A tryptophan on one of the target's strands is the most distinctive residue of this site, and it belongs to a hydrophobic patch with charged residues close by. The target is a DUF771 domain-containing protein from Sporolactobacillus, possibly just one domain of it. Nothing here comes from a binding measurement; structures and effects alike are predictions.

The target sequence is: MPDVQVIVDNQFLAQEVDKVIGQRLSDMGVGTYWTMQRLEYETGHKRDWIKDHILSDPALFREPRPIAKIVKGQWLFRAKGMSEHLDKLFDQL

The starting binder, a nanobody (VHH), is: QVQLVESGGGVVQAGGSLRLSCAASGSGFDIILMAWYRQAPGNVRRLVAAIGKSKSKTNYEDSVRGRFTISRDNAENTVSLQMNSLKPEDTAIYYCNVLIVPPGDGPAERSWGQGTQVTVSS

Backbone model:
């Protein structure tokens, strides 16, 4: 068996992974959207709790790039904007 | 279905004040957000102010911050917009809007008022 190991610099690999992820998101030209089901998963709460504690915040609808929209009766959320909003809510707990 | 009745528009001189009001009527709905939008001639309709069920959570367009105050009466399902220090650029049709999310898995919807004209003369 060969006794040669390939040693990968973990810091370099982590930087390259972050770079590739960032580039692919930029290349898509459109941010990732969540549905209500994903927001239930990310928060661990059901729709009625989310309605009362998250969707009642008018900051989610601020123009020109609202975090939340209703399209044909269904919720869509900008993933990055909602994640940042949830982080703010967590900091206030 | 929710019905929205707007009032309070009119003609006022620059520096003056107006108070818009919108009453939501109907049954079987929970209004989680109430808002005012406006549309000037040749432009798209844009958010002016919004208020959540917790009346302390508000959002304002930057150009009206400090001059306009949105308020909400949850017992009457009424939203108001106090507009002070009015400028000619505030001239627009103002629309009441509500966001309704029924309990359970029912579809979310927005309802619009018919609009009320606000004209600010110099």
């Amino acid at each position: 068996m060969p006794d040669v190991q390939v040693i990968v610099d973990n810091q370099f690999l982590a930087q390259e992974v972050d770079k590739v992820i960032g580039q692919r998101l930029s290349d898509m030209g459109v941010g990732t959207y969540w549905t209500m089901q994903r927001l239930e998963y990310e928060t661990g709460h059901k729709r009625d709790w989310i309605k009362d504690h998250i969707l009642s915040d008018p900051a989610l609808f601020r123009e020109p790039r609202p975090i939340a929209k209703i399209v044909k009766g269904q919720w869509l959320f900008r993933a990055k904007g909602m994640s940042e909003h949830l982080d703010k809510l967590f900091d206030q707990l | 279905q929710v019905q929205l009745v707007e009032s309070g528009g009119g003609v006022v001189q620059a520096g003056g004040s107006l108070r818009l009001s919108c009453a939501a009527s109907g049954s079987g709905f929970d209004i989680i957000l109430m808002a005012w939008y406006r549309q000037a001639p040749g432009n798209v309709r844009r958010l002016v102010a919004a208020i959540g069920k917790s009346k302390s959570k508000t959002n304002y367009e930057d150009s009206v911050r400090g001059r306009f105050t949105i308020s909400r009466d949850n017992a009457e399902n009424t939203v108001s917009l106090q507009m002070n220090s009015l400028k000619p650029e505030d001239t627009a049709i103002y629309y009441c809007n509500v966001l309704i999310v029924p309990p359970g898995d029912g579809p979310a919807e927005r309802s619009w008022g018919q609009g009320t004209q606000v004209t600010v003369s110099s």

Numbering runs sequentially along each chain, with no antibody scheme. The tryptophan is W75, and at the start the binder's L99, in CDR3, rests against it and the target's F61 and I70. From CDR1, I32 and L33 cover the target's L55, P58 and F61, while K53 in CDR2 forms a salt bridge with the target's D52. Each round makes one or two swaps in the best design so far, called the parent.

## Round 1: I32F and R110F

The binder's I32 lies against the target's L55, while R110 in CDR3 only grazes the target's F61. Swapping both for phenylalanine is predicted to improve binding, and this design becomes the parent.

F32 now meets the target's K51 and S56, and F110 settles onto its F61 and I70. The binder's K53 and V101 also gain contacts with the target's S56 and W75, respectively. Fuller coverage of nonpolar surface is a plausible reason, though this round cannot credit either swap alone.

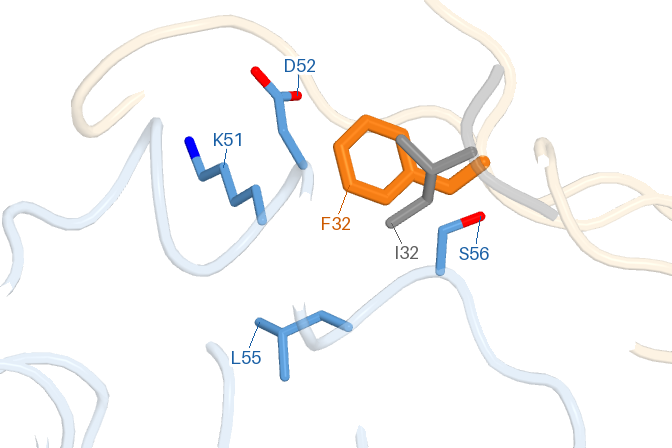
I32F is shown with the old side chain in gray, the new one in orange, and the target's K51, D52, L55 and S56 in blue. Each close-up shows one of several predicted models, with close polar atoms joined by dashes; only those that persist from model to model count as bonds in the text.

## Round 2: L33I

In CDR1, L33 spans the target's S56, D57, P58 and F61. With isoleucine there, predicted binding is essentially unchanged, and the parent stays.

I33 keeps P58 and F61 but gives up S56 and D57, and the binder's V101 leaves the target's W75. Retaining the hydrophobic part of the contact seems to be enough at position 33.

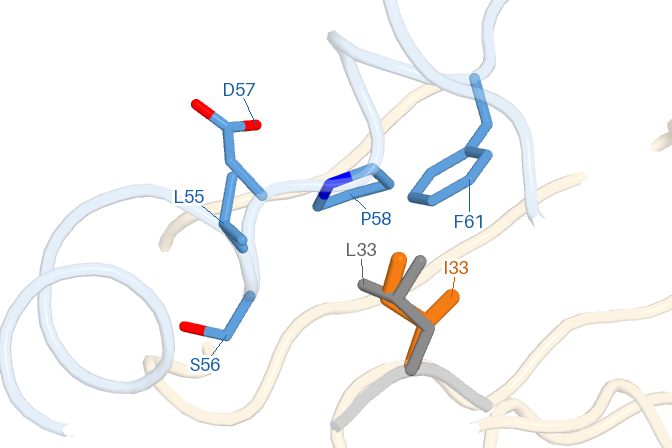
L33I is shown beside the target's L55, S56, D57, P58 and F61.

## Round 3: L33I and P107S

The same L33I swap, over the target's P58 and F61, now accompanies P107S in CDR3, where the proline rests on the target's G73. The pair is expected to make a far weaker binder and is dropped.

No reliable bound structure emerges, so there are no new contacts to read. Since L33I alone is neutral, suspicion falls on the serine.

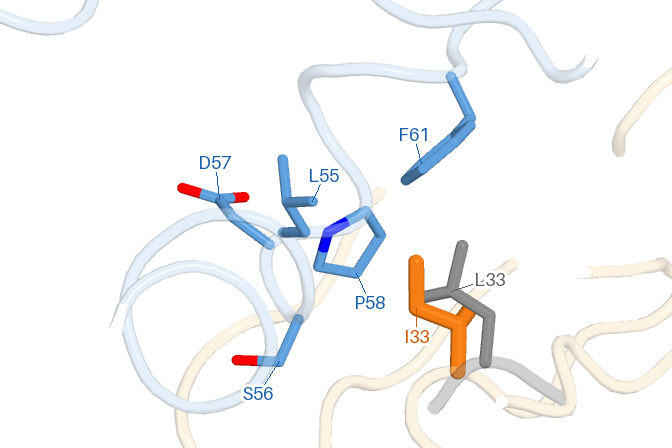
The L33I swap appears with the target's L55, S56, D57, P58 and F61.

## Round 4: K53L and A108G

K53 in CDR2 pairs with the target's D52 and touches its S56. A108 in CDR3 sits against the target's I70 and hydrogen bonds, main chain to main chain, with its G73. Together, K53L and A108G are predicted to impair binding severely, and neither is kept.

The binder's placement becomes uncertain. One swap removes a charge and the other a packing methyl group, and either could be responsible.

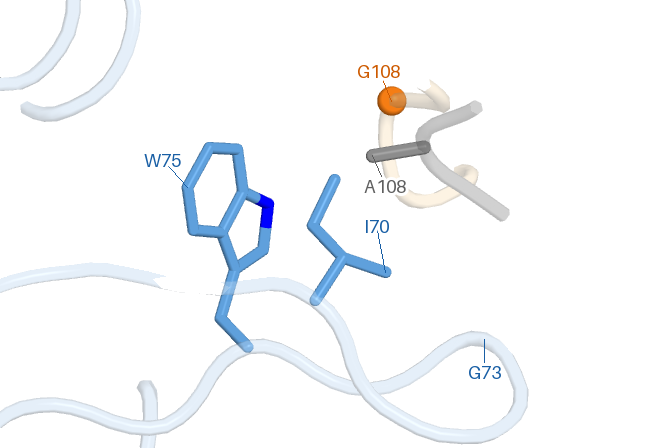
A108G is shown near the target's I70, G73 and W75.

## Round 5: F32K and I51F

Lysine replaces the binder's F32, which touches the target's K51 and S56, and phenylalanine replaces I51 in CDR2, which scarcely reaches the target's P58. A much weaker binder is expected, so the parent stands.

There is no dependable pose to inspect. The new lysine might be repelled by the target's K51, or the ring might crowd the nanobody's own core, toward which position 51 usually points.

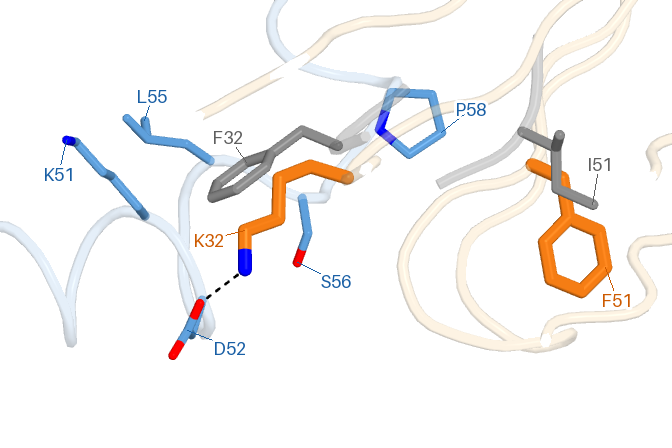
F32K and I51F are drawn with the target's K51, D52, L55, S56 and P58.

## Round 6: P107S

Here the binder's P107, lying on the target's G73, becomes serine with no other change. This is predicted to impair binding heavily, and the proline stays.

The complex is too uncertain to interpret, but this swap suffices to account for round 3. Proline restricts the backbone and offers a nonpolar ring to pack against glycine, and serine probably replaces neither function.

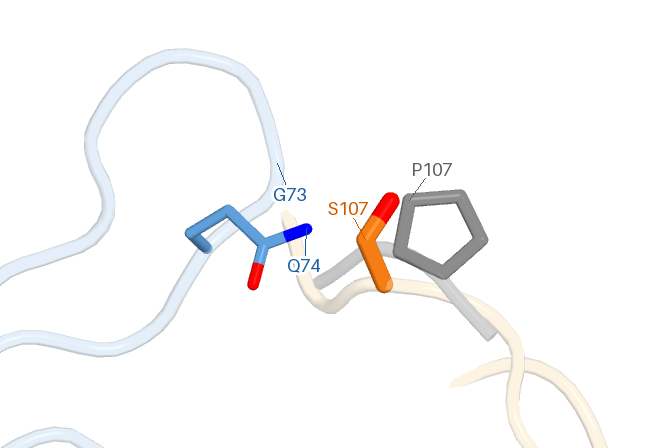
P107S is shown next to the target's G73 and Q74.

## Round 7: A108G

A108G alone trims the binder residue that touches the target's I70 and bonds to the backbone of its G73. The variant is expected to be a far weaker binder and is set aside.

It has no well-defined position on the target. Glycine could still make the hydrogen bond, so the likelier costs are the missing methyl group and a more flexible loop.

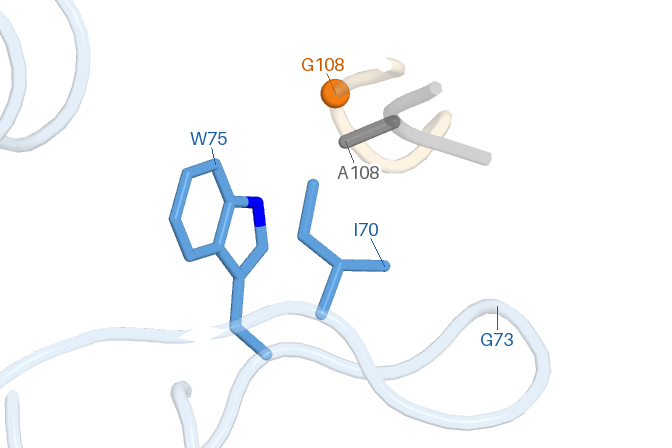
The target's I70, G73 and W75 are drawn around A108G.

## Round 8: P102R

P102 in CDR3, which makes a backbone hydrogen bond with the target's K51, becomes arginine. The result is expected to be a stronger binder and takes over as the parent.

R102 keeps that hydrogen bond and adds no contact. The binder's K53 even loses its salt bridge to the target's D52, and V101 its contact with the target's W75. The contacts do not explain the gain, although releasing the proline's constraint might let the loop sit more comfortably.

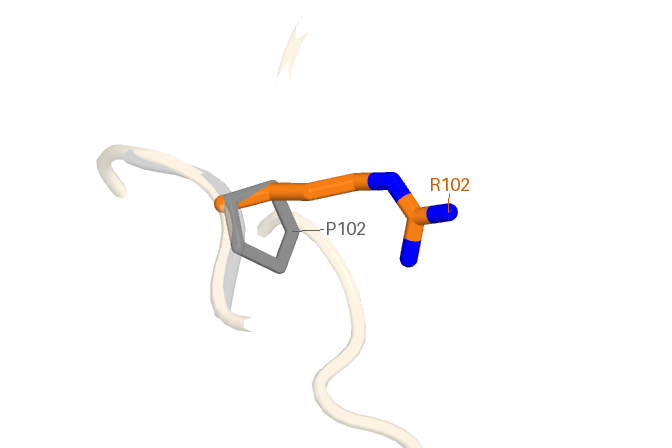
P102R is shown with no target residue close enough to be drawn.

## Round 9: P107S with R102 in place

In the new parent, P107 still leans on the target's G73, and it is again swapped for serine. The change is predicted to impair binding drastically and is not carried forward.

Once more, no trustworthy pose results. The two CDR3 prolines apparently do different jobs, since the loop can spare P102 yet still depends on P107.

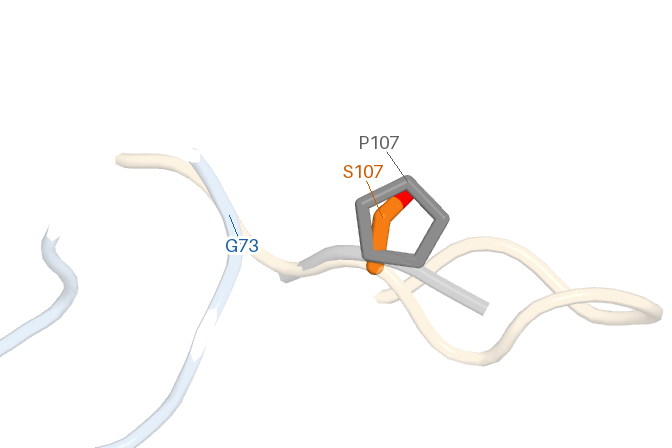
P107S is shown beside the target's G73.

## Round 10: K57F and D105N

The binder's K57, in CDR2, forms a salt bridge with the target's D57 and touches its P58, while D105 in CDR3 pairs with the target's R47. Swapping them for phenylalanine and asparagine is predicted to impair binding, so both charges stay in the parent.

F57 retains only the P58 contact, and N105 holds R47 through a hydrogen bond. The binder's F32 also loses a backbone hydrogen bond with the target's S56, and L33 slips off the target's S56 and D57. The lost ion pairs are a likely cause, but their shares cannot be separated.

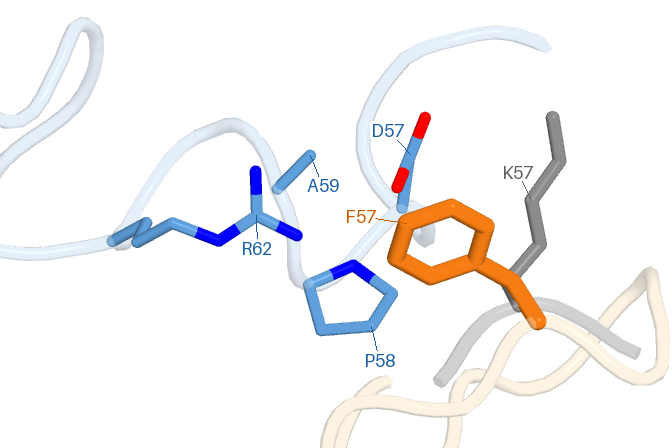
K57F appears with the target's D57, P58, A59 and R62.

## Round 11: K53L

In this parent, K53 of CDR2 lies against the target's S56 and shares a backbone hydrogen bond with it. With leucine in its place, the design is expected to be a much weaker binder and is discarded.

No convincing complex is found. The parent already lacks the salt bridge to the target's D52, so breaking it cannot be the explanation. Lysine's reach and general attraction to this acidic stretch may be what leucine lacks.

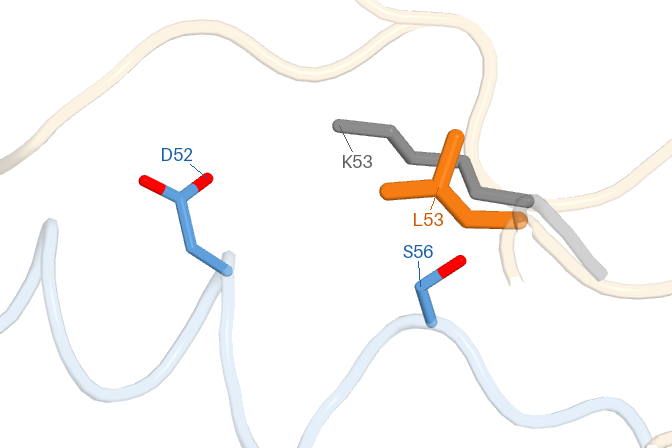
K53L is laid onto the parent's pose, near the target's D52 and S56.

## Round 12: G104T

G104 in CDR3 makes backbone hydrogen bonds with D48 and K51 on a target helix. A swap to threonine is predicted to impair binding greatly, and glycine is retained.

The variant cannot be placed with confidence. A branched side chain may block the close approach to the helix, or the loop may need backbone angles that only glycine adopts easily.

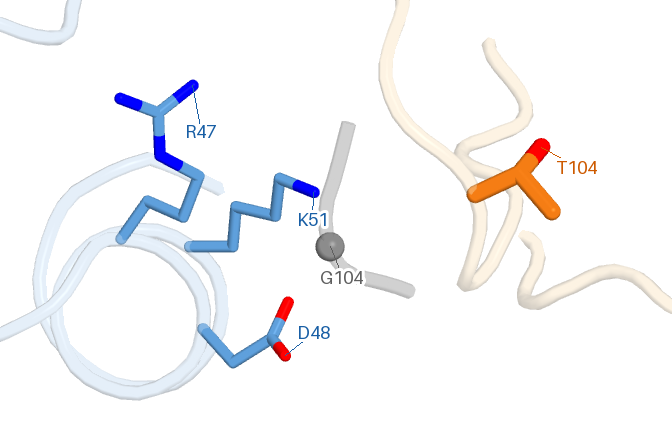
G104T is overlaid on the parent's pose, with the target's R47, D48 and K51.

## Round 13: G104S and P107A

Serine replaces the binder's G104, bonded to the target's D48 and K51, and alanine replaces P107, packed against the target's G73. A far weaker binder is expected, leaving the parent as it is.

The bound geometry is again unresolved. The result fits a loop whose shape relies on glycine and proline, though it does not show that each of these swaps is harmful alone.

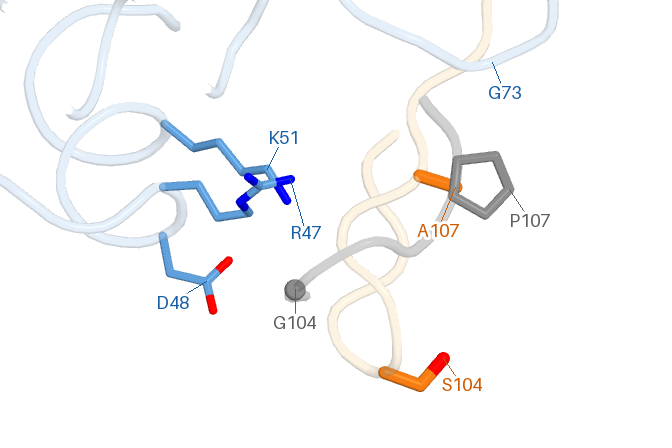
G104S and P107A are laid onto the parent's pose, beside the target's R47, D48, K51 and G73.

## Round 14: F32I

The binder's F32 now touches the target's K51, L55 and S56, with a backbone hydrogen bond to S56. Returning it to isoleucine is predicted to improve binding, and the swap passes into the parent.

I32 contacts the target's L55 and S56 and reaches its W75. The binder's K53 trades its hydrogen bond with S56 for the salt bridge with the target's D52. The smaller side chain may fit better against L55 and W75 in this background, which suggests that a swap accepted as half of a pair deserves its own test.

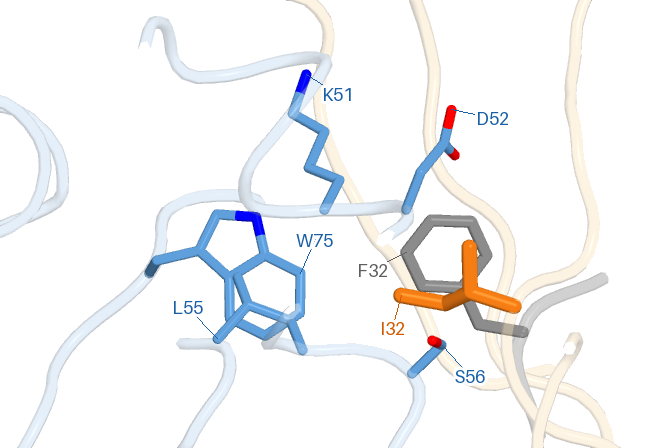
F32I is shown among the target's K51, D52, L55, S56 and W75.

## Round 15: E109D

E109 in CDR3 merely brushes the target's I70. Shortening it to aspartate is predicted to leave binding about the same, and the parent keeps glutamate.

D109 makes a similarly marginal contact with the target's G73. The length of this acidic side chain seems to matter little.

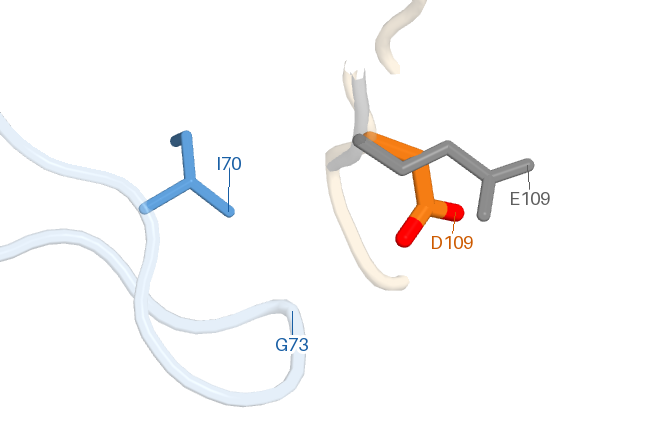
E109D is drawn with the target's I70 and G73.

## Round 16: A50V and I51F

In CDR2, A50 sits against the target's P58, which the neighbouring I51 hardly contacts. Enlarging them to valine and phenylalanine is predicted to impair binding sharply, and both swaps are dropped.

The pose is too doubtful to reveal contacts. Crowding is a reasonable guess, and I51F is shared with round 5, but neither swap is tested alone.

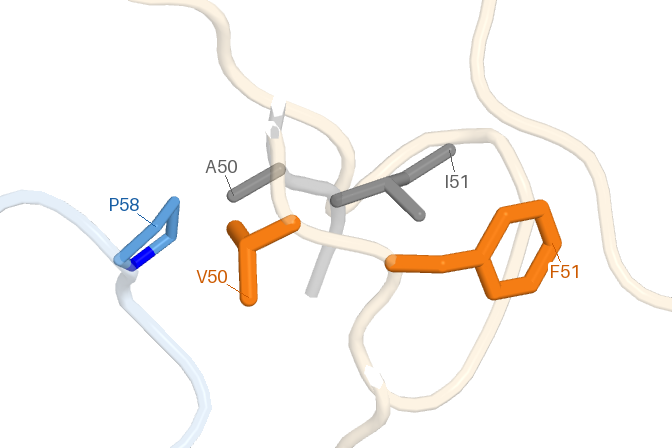
A50V and I51F are shown with the target's P58.

## Round 17: L33I and F110R

The binder's L33, over the target's S56, D57, P58 and F61, becomes isoleucine, while F110, on the target's F61 and I70, reverts to arginine. The design is expected to bind about as well as the parent, which stays.

I33 keeps all of leucine's partners, whereas R110 only skims F61. Losing the aromatic packing at so little cost is not explained by the contacts, and it cautions against giving F110 all the credit for round 1.

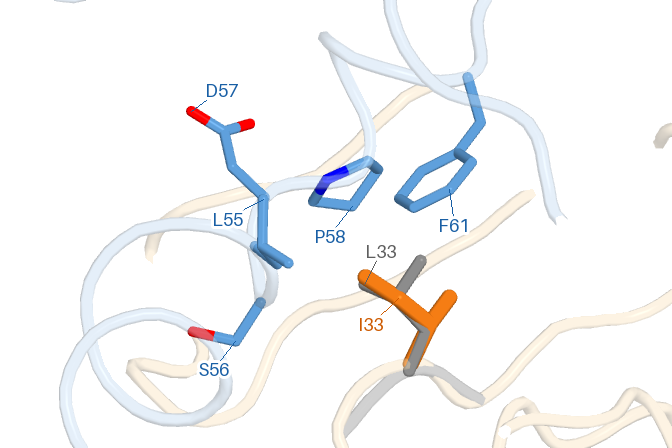
L33I appears alongside the target's L55, S56, D57, P58 and F61.

## Round 18: D105W

Tryptophan replaces D105, the CDR3 residue that forms a salt bridge with the target's R47. This variant is expected to be a far weaker binder and is not kept.

W105 lies against R47 without pairing with its charge, and the interface rearranges. The binder's R102 and G104 lose backbone hydrogen bonds to the target's K51 and D48, respectively. That K51 instead pairs with the binder's D30 and comes close to the like charge of the binder's K53, while I32 in CDR1 shifts onto it from the target's S56. The aspartate probably anchors this part of CDR3 on the helix.

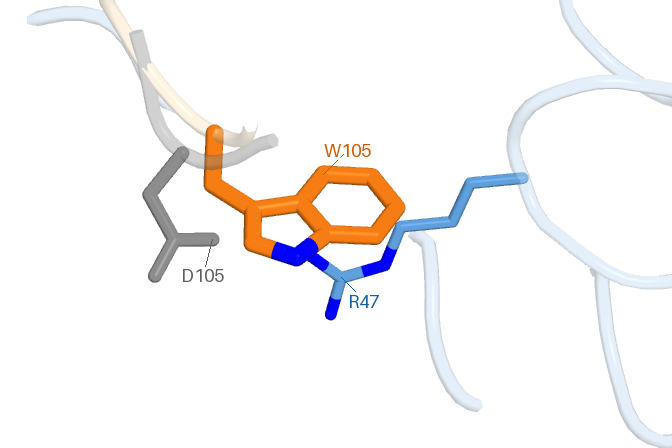
D105W is shown at the target's R47, with the parent laid onto the new pose.

## What this target wants

The best design is the one from round 14, which is expected to be a far stronger binder than the start. It differs only by P102R and R110F, since position 32 has returned to isoleucine.

Its sequence is: QVQLVESGGGVVQAGGSLRLSCAASGSGFDIILMAWYRQAPGNVRRLVAAIGKSKSKTNYEDSVRGRFTISRDNAENTVSLQMNSLKPEDTAIYYCNVLIVRPGDGPAEFSWGQGTQVTVSS

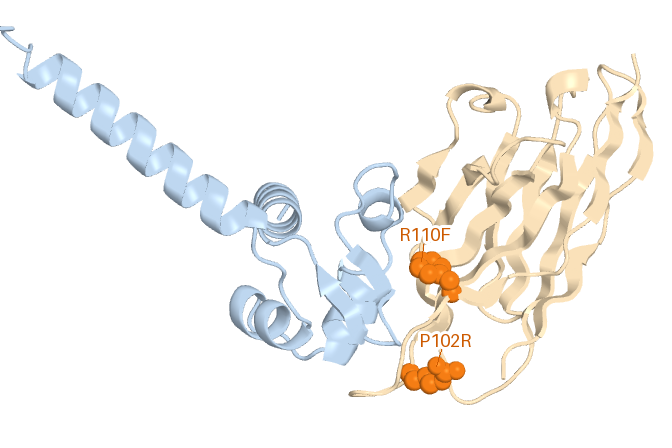
The whole final complex is shown with the target in pale blue, the binder in pale orange, and the side chains changed by P102R and R110F as orange spheres.

In this confidently modelled interface, the binder's I32, L33, L99, A108 and F110 cover the target's hydrophobic L55, P58, F61, I70 and W75. The predictions favor isoleucine over phenylalanine at binder position 32 in the final background and accept leucine or isoleucine at 33. Phenylalanine at 110 packs well, but its own contribution is uncertain, and L99 is never varied.

On the polar surface, the predictions favor complementary charges: the binder's D105 for the target's R47, its K53 near the target's D52 and, less certainly, its K57 near the target's D57. Within CDR3 they favor arginine over proline at 102, glycine at 104 against the helix, and proline at 107 with alanine at 108 beside the target's G73. They argue against hydrophobic replacements at binder positions 53 and 105, a side chain at 104, and extra flexibility at 107 or 108. Added bulk at 50 and 51 also looks unfavorable, although that evidence comes only from paired swaps.